The target is oxidized purine nucleoside triphosphate hydrolase, an enzyme that breaks down oxidatively damaged nucleotides.

Target sequence: MNNPTSLADIDWDNWQPTTHATLLFVIQDGKILLIRKKRGLGMGKINGPGGKLDPGETLEQCASRELQEELLITPGALTYHGDNLFQFVDGLAMHVHIYTTNEYTGTPTETDEAEPLWFDLDKIPYEEMWEDDYLWIPMMLEGKDFTGRFLFDNSKMLDYALEEKVRKDHMRKENL

Its site combines strand residues, including T19, K52, F88, L92 and M94, with loops carrying R39 to G42, D90, W130 and N154, and the nearby N-terminus. The binder is a 64-residue minibinder with three helices.

Starting binder: SREEIKRNMRLSAPMLPILIEISEGYPEDQERALELARRLKEAGENADEELLDEAHDFLADFII

Modelled complex:
Amino acid sequence: MNNPTSLADIDWDNWQPTTHATLLFVIQDGKILLIRKKRGLGMGKINGPGGKLDPGETLEQCASRELQEELLITPGALTYHGDNLFQFVDGLAMHVHIYTTNEYTGTPTETDEAEPLWFDLDKIPYEEMWEDDYLWIPMMLEGKDFTGRFLFDNSKMLDYALEEKVRKDHMRKENL
Amino acid sequence: SREEIKRNMRLSAPMLPILIEISEGYPEDQERALELARRLKEAGENADEELLDEAHDFLADFII
């Protein structure tokens, strides 16, 4: 069949997402807040809080809204860490933007969409998560910015590339 | 070829297997998954952008 099997089969120069989404990780006191998914393909998996952009939303509005909907908490200031381009063999193309926050109000509460789970940063349960997470989450935790490109067939990662992104203001060195 | 892979991913046929899987395994999503699968199958290569967008939105909601 004509399904892609590697990143080389995808025209990344002209890649267009069918969907924009966010993930927002609360990191506080040496712990990270994750969720166990209660619906969908990822049901039973552990993931970051997040979801797809609603019409008219900014990315930060989406990240905040999804955290409120899934766990009933409101984040403080958000920090951007990078983006992941997910191409699925079925044609779905998701552009996912990655945020963290170190503050929130409210109490993380189980909803019909998600169960909140706190993990120590050195005990993140990657084996219960999507196959790509162990590749980029460590970069996020180190404060690095990144861009990942991933090819998936259903829940199976077929290929990937991950690179550290250099921000323009990080390219300029003060006092050199 | 890359061109054949690109063409195949823009067609509705690659979405049918996952929509059928959803319809069989997830009761709350069954009706919608079957509706989309039926409409995509009927349209074939003639599925318009609106139908494709509806299907991609459904799959994205289901995945993320």
């Amino acid at each position: 069949m004509n399904n892609p099997t590697s990143l080389a089969d995808i025209d990344w120069d002209n890649w267009q997402p069918t969907t924009h989404a966010t993930l927002l990780f609360v990191i506080q006191d040496g712990k990270i807040l994750l969720i166990r998914k209660k619906r969908g393909l990822g049901m039973g998996k552990i993931n970051g809080p997040g979801g797809k952009l609603d019409p008219g939303e900014t990315l930060e509005q989406c990240a905040s809204r999804e955290l409120q909907e899934e766990l009933l908490i409101t984040p403080g200031a958000l920090t951007y860490h990078g983006d992941n381009l997910f191409q699925f063999v079925d044609g779905l193309a998701m552009h996912v933007h990655i945020y963290t926050t170190n503050e929130y109000t409210g109490t993380p509460t189980e909803t019909d969409e998600a169960e909140p789970l706190w993990f120590d940063l050195d005990k993140i349960p990657y084996e219960e998560m999507w196959e790509d997470d162990y590749l980029w989450i460590p970069m996020m935790l180190e404060g690095k910015d990144f861009t990942g490109r991933f090819l998936f067939d259903n829940s199976k990662m077929l290929d990937y590339a991950l690179e550290e992104k250099v921000r323009k203001d990080h390219m300029r060195k003060e006092n050199l | 070829s890359r061109e054949e892979i690109k063409r195949n991913m823009r067609l509705s046929a690659p979405m049918l297997p996952i929509l059928i899987e959803i319809s069989e395994g997830y009761p709350e999503d069954q009706e919608r998954a079957l509706e989309l699968a039926r409409r995509l199958k009927e349209a074939g290569e003639n599925a318009d952008e609106e139908l494709l967008d509806e299907a991609h939105d459904f799959l994205a909601d289901f995945i993320i």

All structures here are computed, so every effect on binding is a prediction, not a measurement. Mutations are always in the binder, and each mutant is compared with the template, the best design so far.

## Mutant 1: I18T

Note that I18T is predicted to leave affinity about as it is. In helix 1, isoleucine only grazes the target's D90 and N154. Threonine packs against D90 and hydrogen-bonds to it, but a new hydrogen bond need not pay, perhaps because it replaces bonds to water.

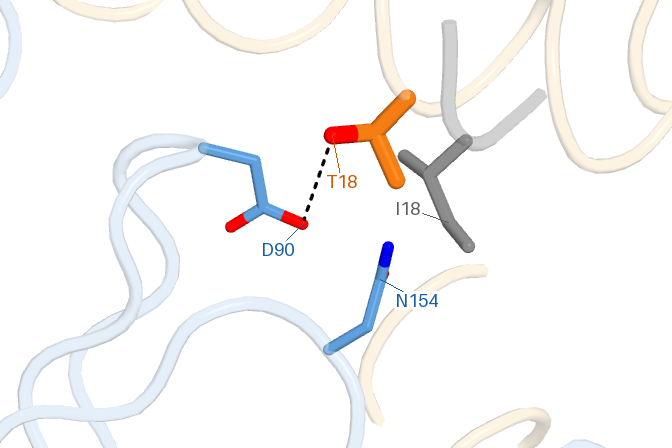
I18T beside the target's D90 and N154, with the old side chain gray, the new one orange and target residues blue. These views use one predicted model apiece and draw its polar contacts as dashes; only those that persist from model to model count as bonds in the text.

## Mutant 2: H56D

According to the model, H56D likely diminishes binding. The helix 3 histidine rests against the target's T18 and L92, whereas the mutant has no reliable pose. Aspartate is shorter and charged, so it probably covers this surface poorly.

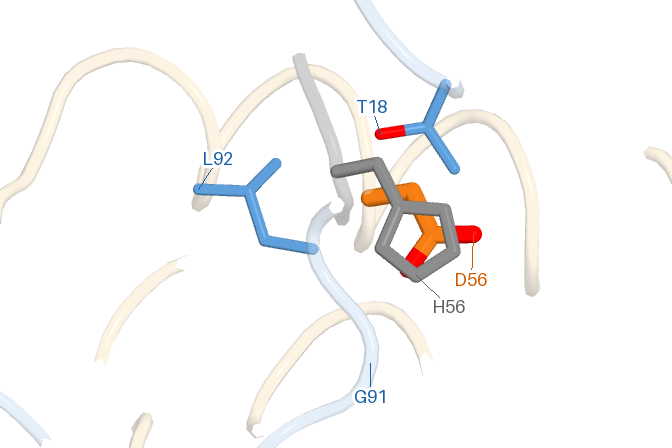
H56D laid onto the template's pose, near the target's T18, G91 and L92.

## Mutant 3: I63L and I64D

Grafting I63L and I64D onto the template loosens its predicted grip. At the binder's C-terminus, I63 packs against the target's L41, F88 and W130, and I64 against G51 and M94. No convincing pose remains. A charge in these nonpolar surroundings is a plausible cause, but the two mutations cannot be separated.

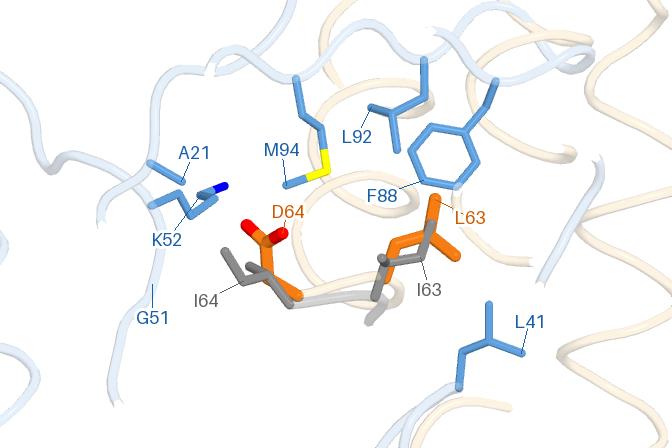
I63L and I64D laid onto the template's pose, among target residues including L41, G51, F88 and M94.

## Mutant 4: E28Q

Swap in E28Q and the binder is expected to bind much like the template. Both side chains at this helix 2 position merely brush the target's R39, so the charge seems dispensable.

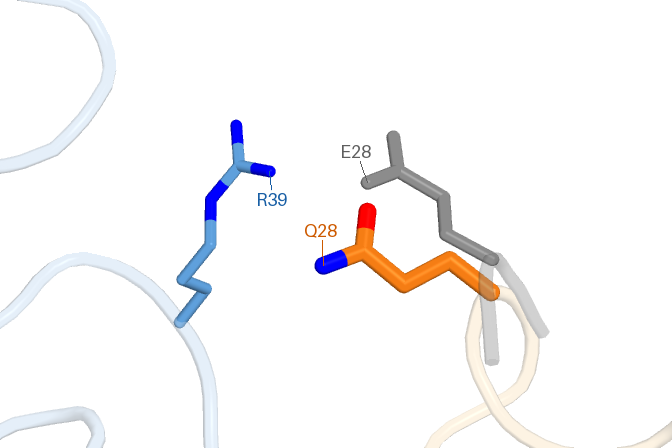
E28Q beside the target's R39.

## Mutant 5: E4M and E21D

Compared with the template, the binder carrying E4M and E21D shows no real change in predicted affinity. In helix 1, position 4 loses a faint contact with the target's N2, and position 21 slips from a hydrogen bond with N154 to a light touch. The binder's H56 gains a hydrogen bond to the target's L92 backbone, which could mask a small loss.

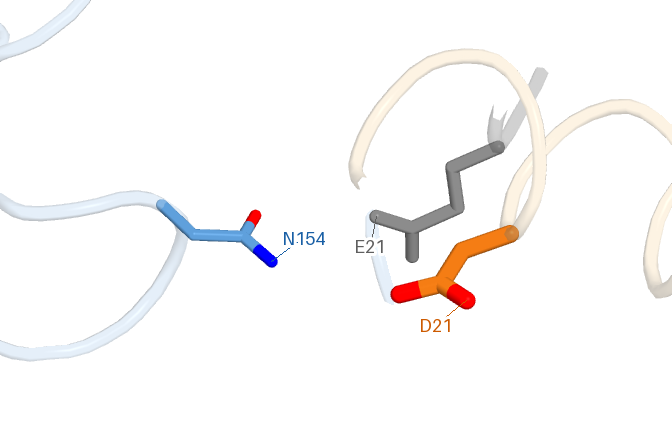
E21D beside the target's N154.

## Mutant 6: E21S and I64V

E21S with I64V weakens predicted affinity, and the mutant cannot be placed with confidence. Serine may be too short to reach the target's N154, while valine offers one carbon fewer to G51 and M94. Either could be responsible.

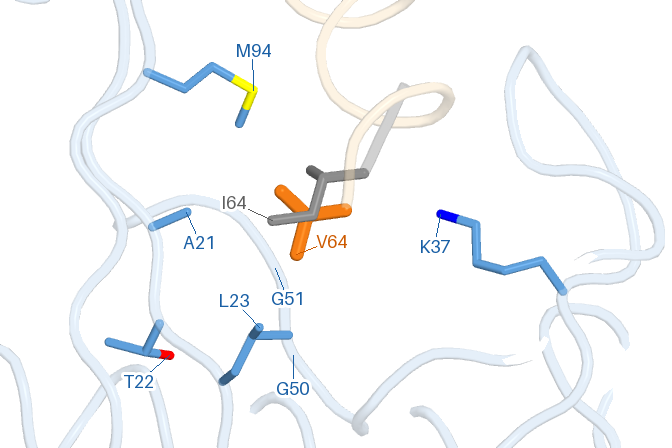
I64V among target residues including A21, L23, K37, G51 and M94.

## Mutant 7: E21D

The model says that E21D alone likely has no effect on binding. The shorter acid loses the hydrogen bond to the target's N154 and finds no lasting replacement, so that bond appears to contribute little here.

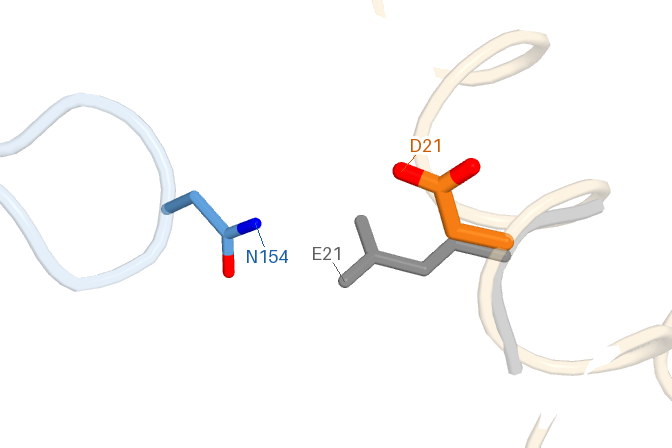
E21D near the target's N154.

## Mutant 8: A60N

Putting A60N into the template loosens its modelled hold, leaving no dependable pose. The helix 3 alanine sits against the target's T19 and K52. We infer that a larger, polar side chain does not fit there.

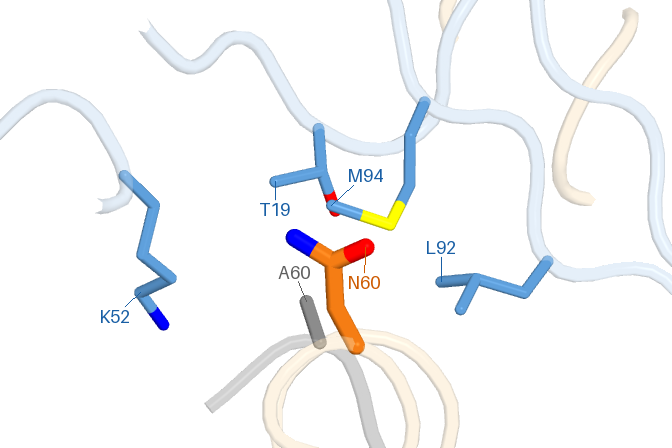
A60N laid onto the template's pose, near the target's T19, K52, L92 and M94.

## Mutant 9: Y26H

Swap in Y26H and predicted binding stays about level. This loop tyrosine lies against the target's G40 and M43. Histidine keeps both contacts, adds R39 and hydrogen-bonds to the G40 backbone. The binder's E28 also gains a salt bridge to the target's R39, while the bond from E21 to the target's N154 disappears. These changes may offset one another.

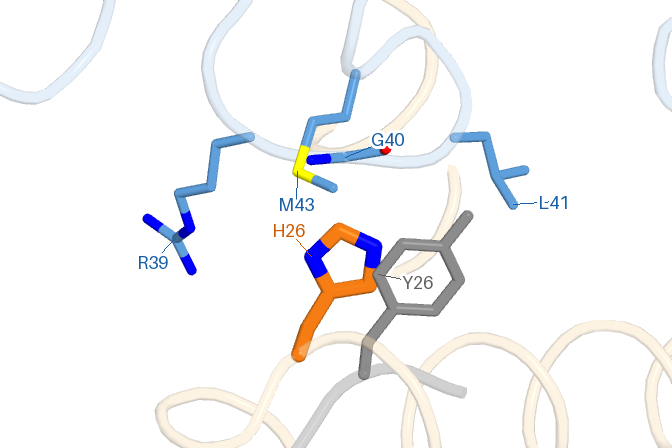
Y26H beside the target's R39, G40, L41 and M43.

## Mutant 10: P14L

Relative to the template, the binder carrying P14L shows a large gain in predicted affinity. Proline contacts only the target's D90, while leucine also reaches N3 and V89. Along helix 1, R10 now hydrogen-bonds to the target's N3 and L11 packs against D90 and G91, although M9 leaves Q87. Leucine probably helps both by covering more surface and by restoring a backbone NH to the helix. This mutant becomes the template.

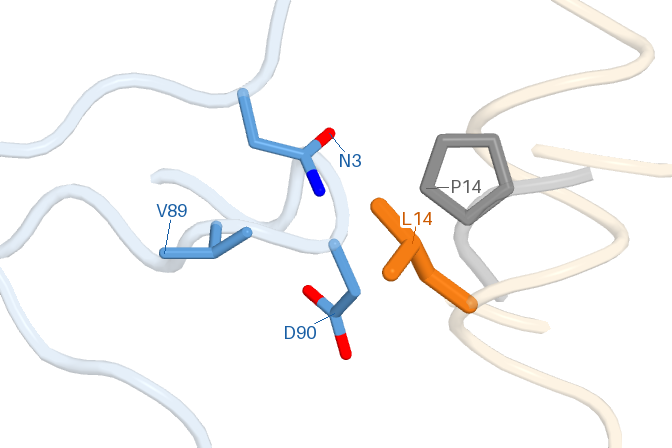
P14L beside the target's N3, V89 and D90.

## Mutant 11: D61N

Note that D61N leaves computed affinity essentially unchanged. In helix 3, a salt bridge to the target's K52 becomes a hydrogen bond, and the binder's I64 picks up the target's A21. A neutral polar partner seems sufficient at this position.

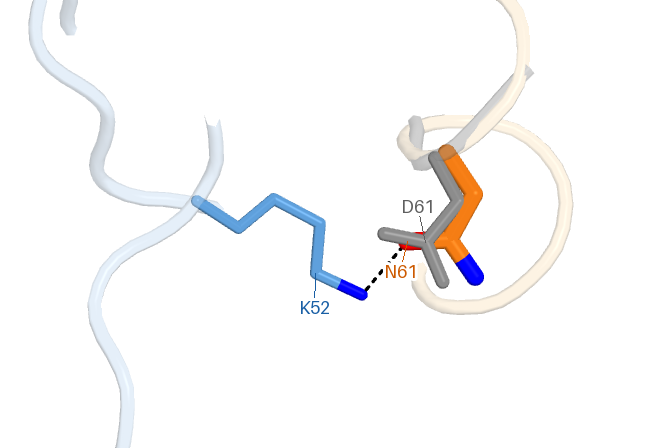
D61N beside the target's K52.

## Mutant 12: L14F and I63R

By the model's account, L14F with I63R likely diminishes binding severely, and no credible pose emerges. Phenylalanine adds bulk where leucine meets the target's N3, V89 and D90. Arginine brings charge where isoleucine meets F88, M94 and W130. This pair cannot apportion the blame.

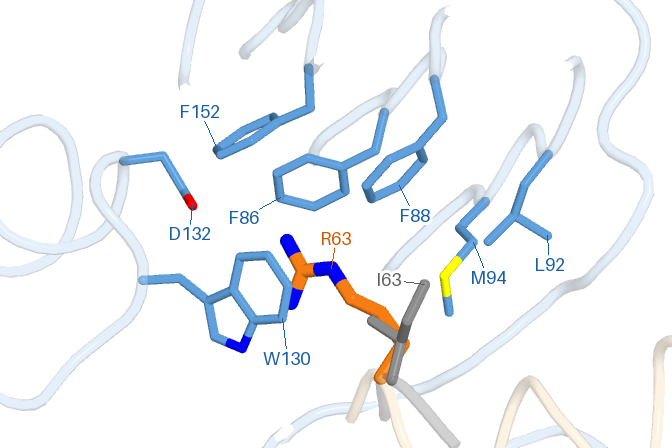
I63R among target residues including F88, M94, W130 and D132.

## Mutant 13: R10T

Grafting R10T onto the template greatly loosens its predicted grip. Arginine hydrogen-bonds to the target's N3 and the backbone of M1, while threonine scarcely reaches M1. The binder's L11 also loses the target's D90 and G91, and L14 loses V89. The long side chain may help seat this whole stretch of helix 1.

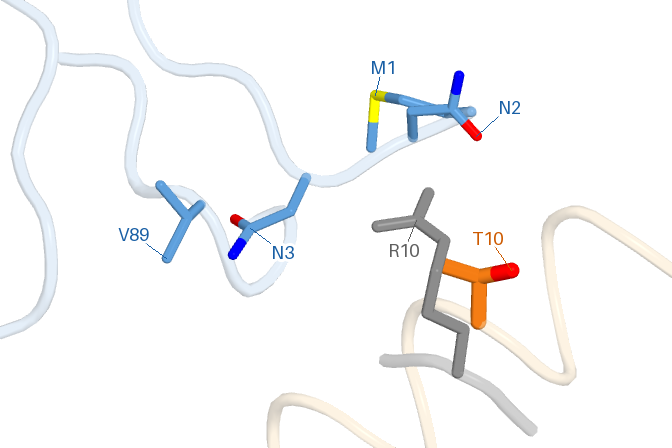
R10T near the target's M1, N2, N3 and V89.

## Mutant 14: I18T and L59I

Swap in I18T and L59I and the result is a stronger predicted binder. Position 18 trades packing against the target's D90 and N154 for a light touch on L41. Position 59, in helix 3, skims the target's D90 and L92 before and after, and now L41 too. Elsewhere, the binder's Y26 gains the target's R39 and I64 gains A21, while L14 loses N3.

These contacts do not clearly explain the gain. I18T was neutral on an earlier template and L59I is untested alone, so neither gets sole credit. Both are carried forward.

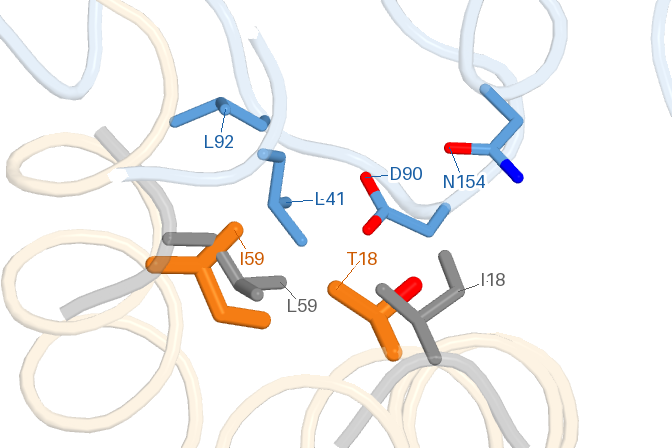
I18T and L59I near the target's L41, D90, L92 and N154.

## Mutant 15: A60L

Against the template, the binder carrying A60L shows a large loss of predicted affinity and has no trustworthy pose. Alanine packs against the target's T19. Since both polar asparagine and nonpolar leucine do worse, size is the likely constraint.

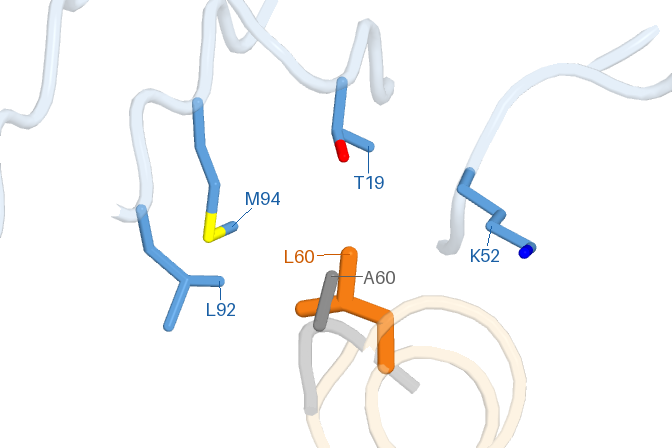
A60L near the target's T19, K52, L92 and M94.

## Mutant 16: L14F

L14F alone sharply weakens predicted affinity. The ring keeps leucine's contacts with the target's V89 and D90 and adds N3. The binder's H56 and A60 gain packing too, though R10 loses its hydrogen bond to the target's N3. The contacts hardly account for so large a drop, but the rigid ring may fit less well than leucine.

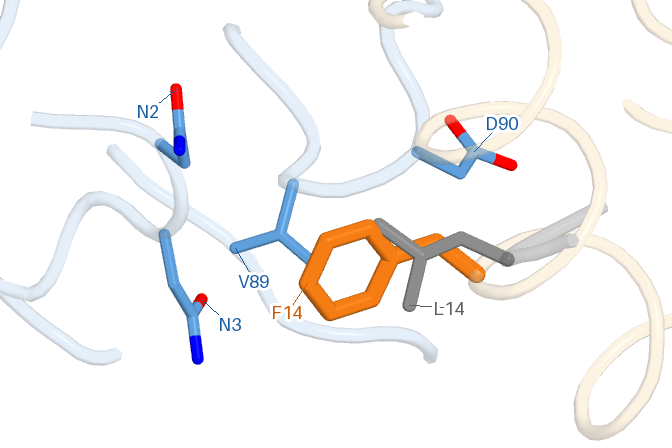
L14F beside the target's N2, N3, V89 and D90.

## Mutant 17: Y26N

The model indicates that Y26N likely enhances binding. Asparagine gives up tyrosine's packing against the target's R39 and G40 but keeps the hydrogen bond to the G40 backbone. The binder's E21 regains its bond to the target's N154, while R10 loses its bond to M1. A compact polar residue may suit this loop better than either ring tried. This mutant becomes the template.

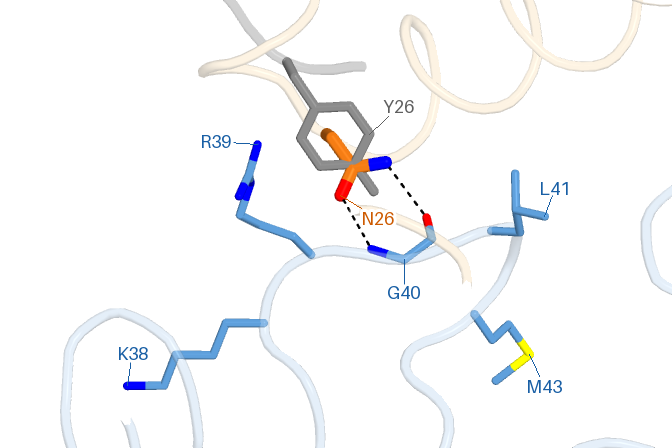
Y26N beside the target's K38, R39, G40, L41 and M43.

## Mutant 18: E21D

Adding E21D to this template leaves its predicted grip about the same. Aspartate keeps the hydrogen bond to the target's N154 but loses the packing on L41 and the bond to the G42 backbone. The binder's R10 and L14 also let go of the target's N3 and V89, respectively, so neither contact appears essential in itself.

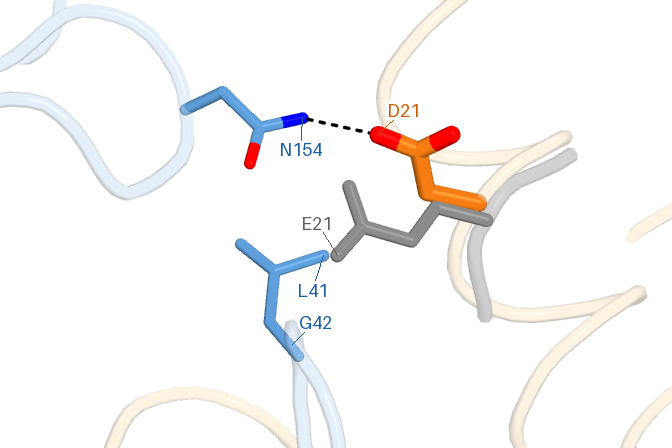
E21D near the target's L41, G42 and N154.

## What the target wants

The best design is mutant 17, which carries P14L, I18T, Y26N and L59I and is predicted to bind far better than the starting binder.

Final binder: SREEIKRNMRLSALMLPTLIEISEGNPEDQERALELARRLKEAGENADEELLDEAHDFIADFII

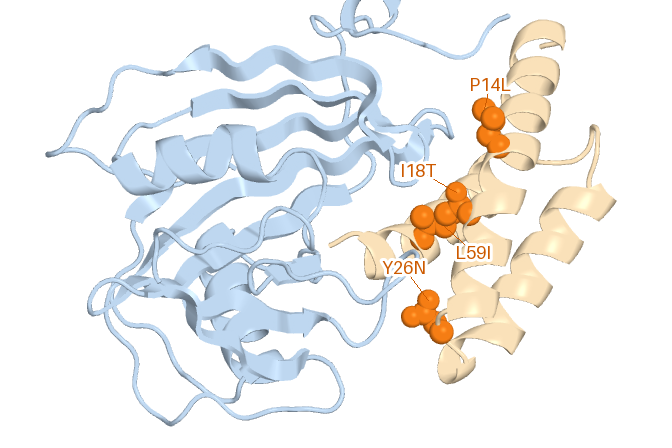
The final complex, with the target pale blue, the binder pale orange and the side chains that differ from the start as orange spheres.

On helix 1, the predictions favor a long arginine at position 10, facing the target's N-terminus, and leucine at 14, against its V89 and D90. In the loop, they favor a small polar residue at 26 that bonds to the target's G40 backbone. T18 and I59 are favored as a pair.

Toward the C-terminus, they favor histidine at 56, against the target's D90 to L92, and a tiny alanine at 60, against T19. The isoleucines at 63 and 64 meet a nonpolar surface that includes the target's L23, F88, M94 and W130, and seem worth keeping, although they were only mutated alongside other positions. Binder positions 21, 28 and 61 tolerate conservative polar substitutions.

The predictions argue against proline or phenylalanine at 14, threonine at 10, aspartate at 56, added bulk at 60 and, less certainly, charged side chains at 63 and 64.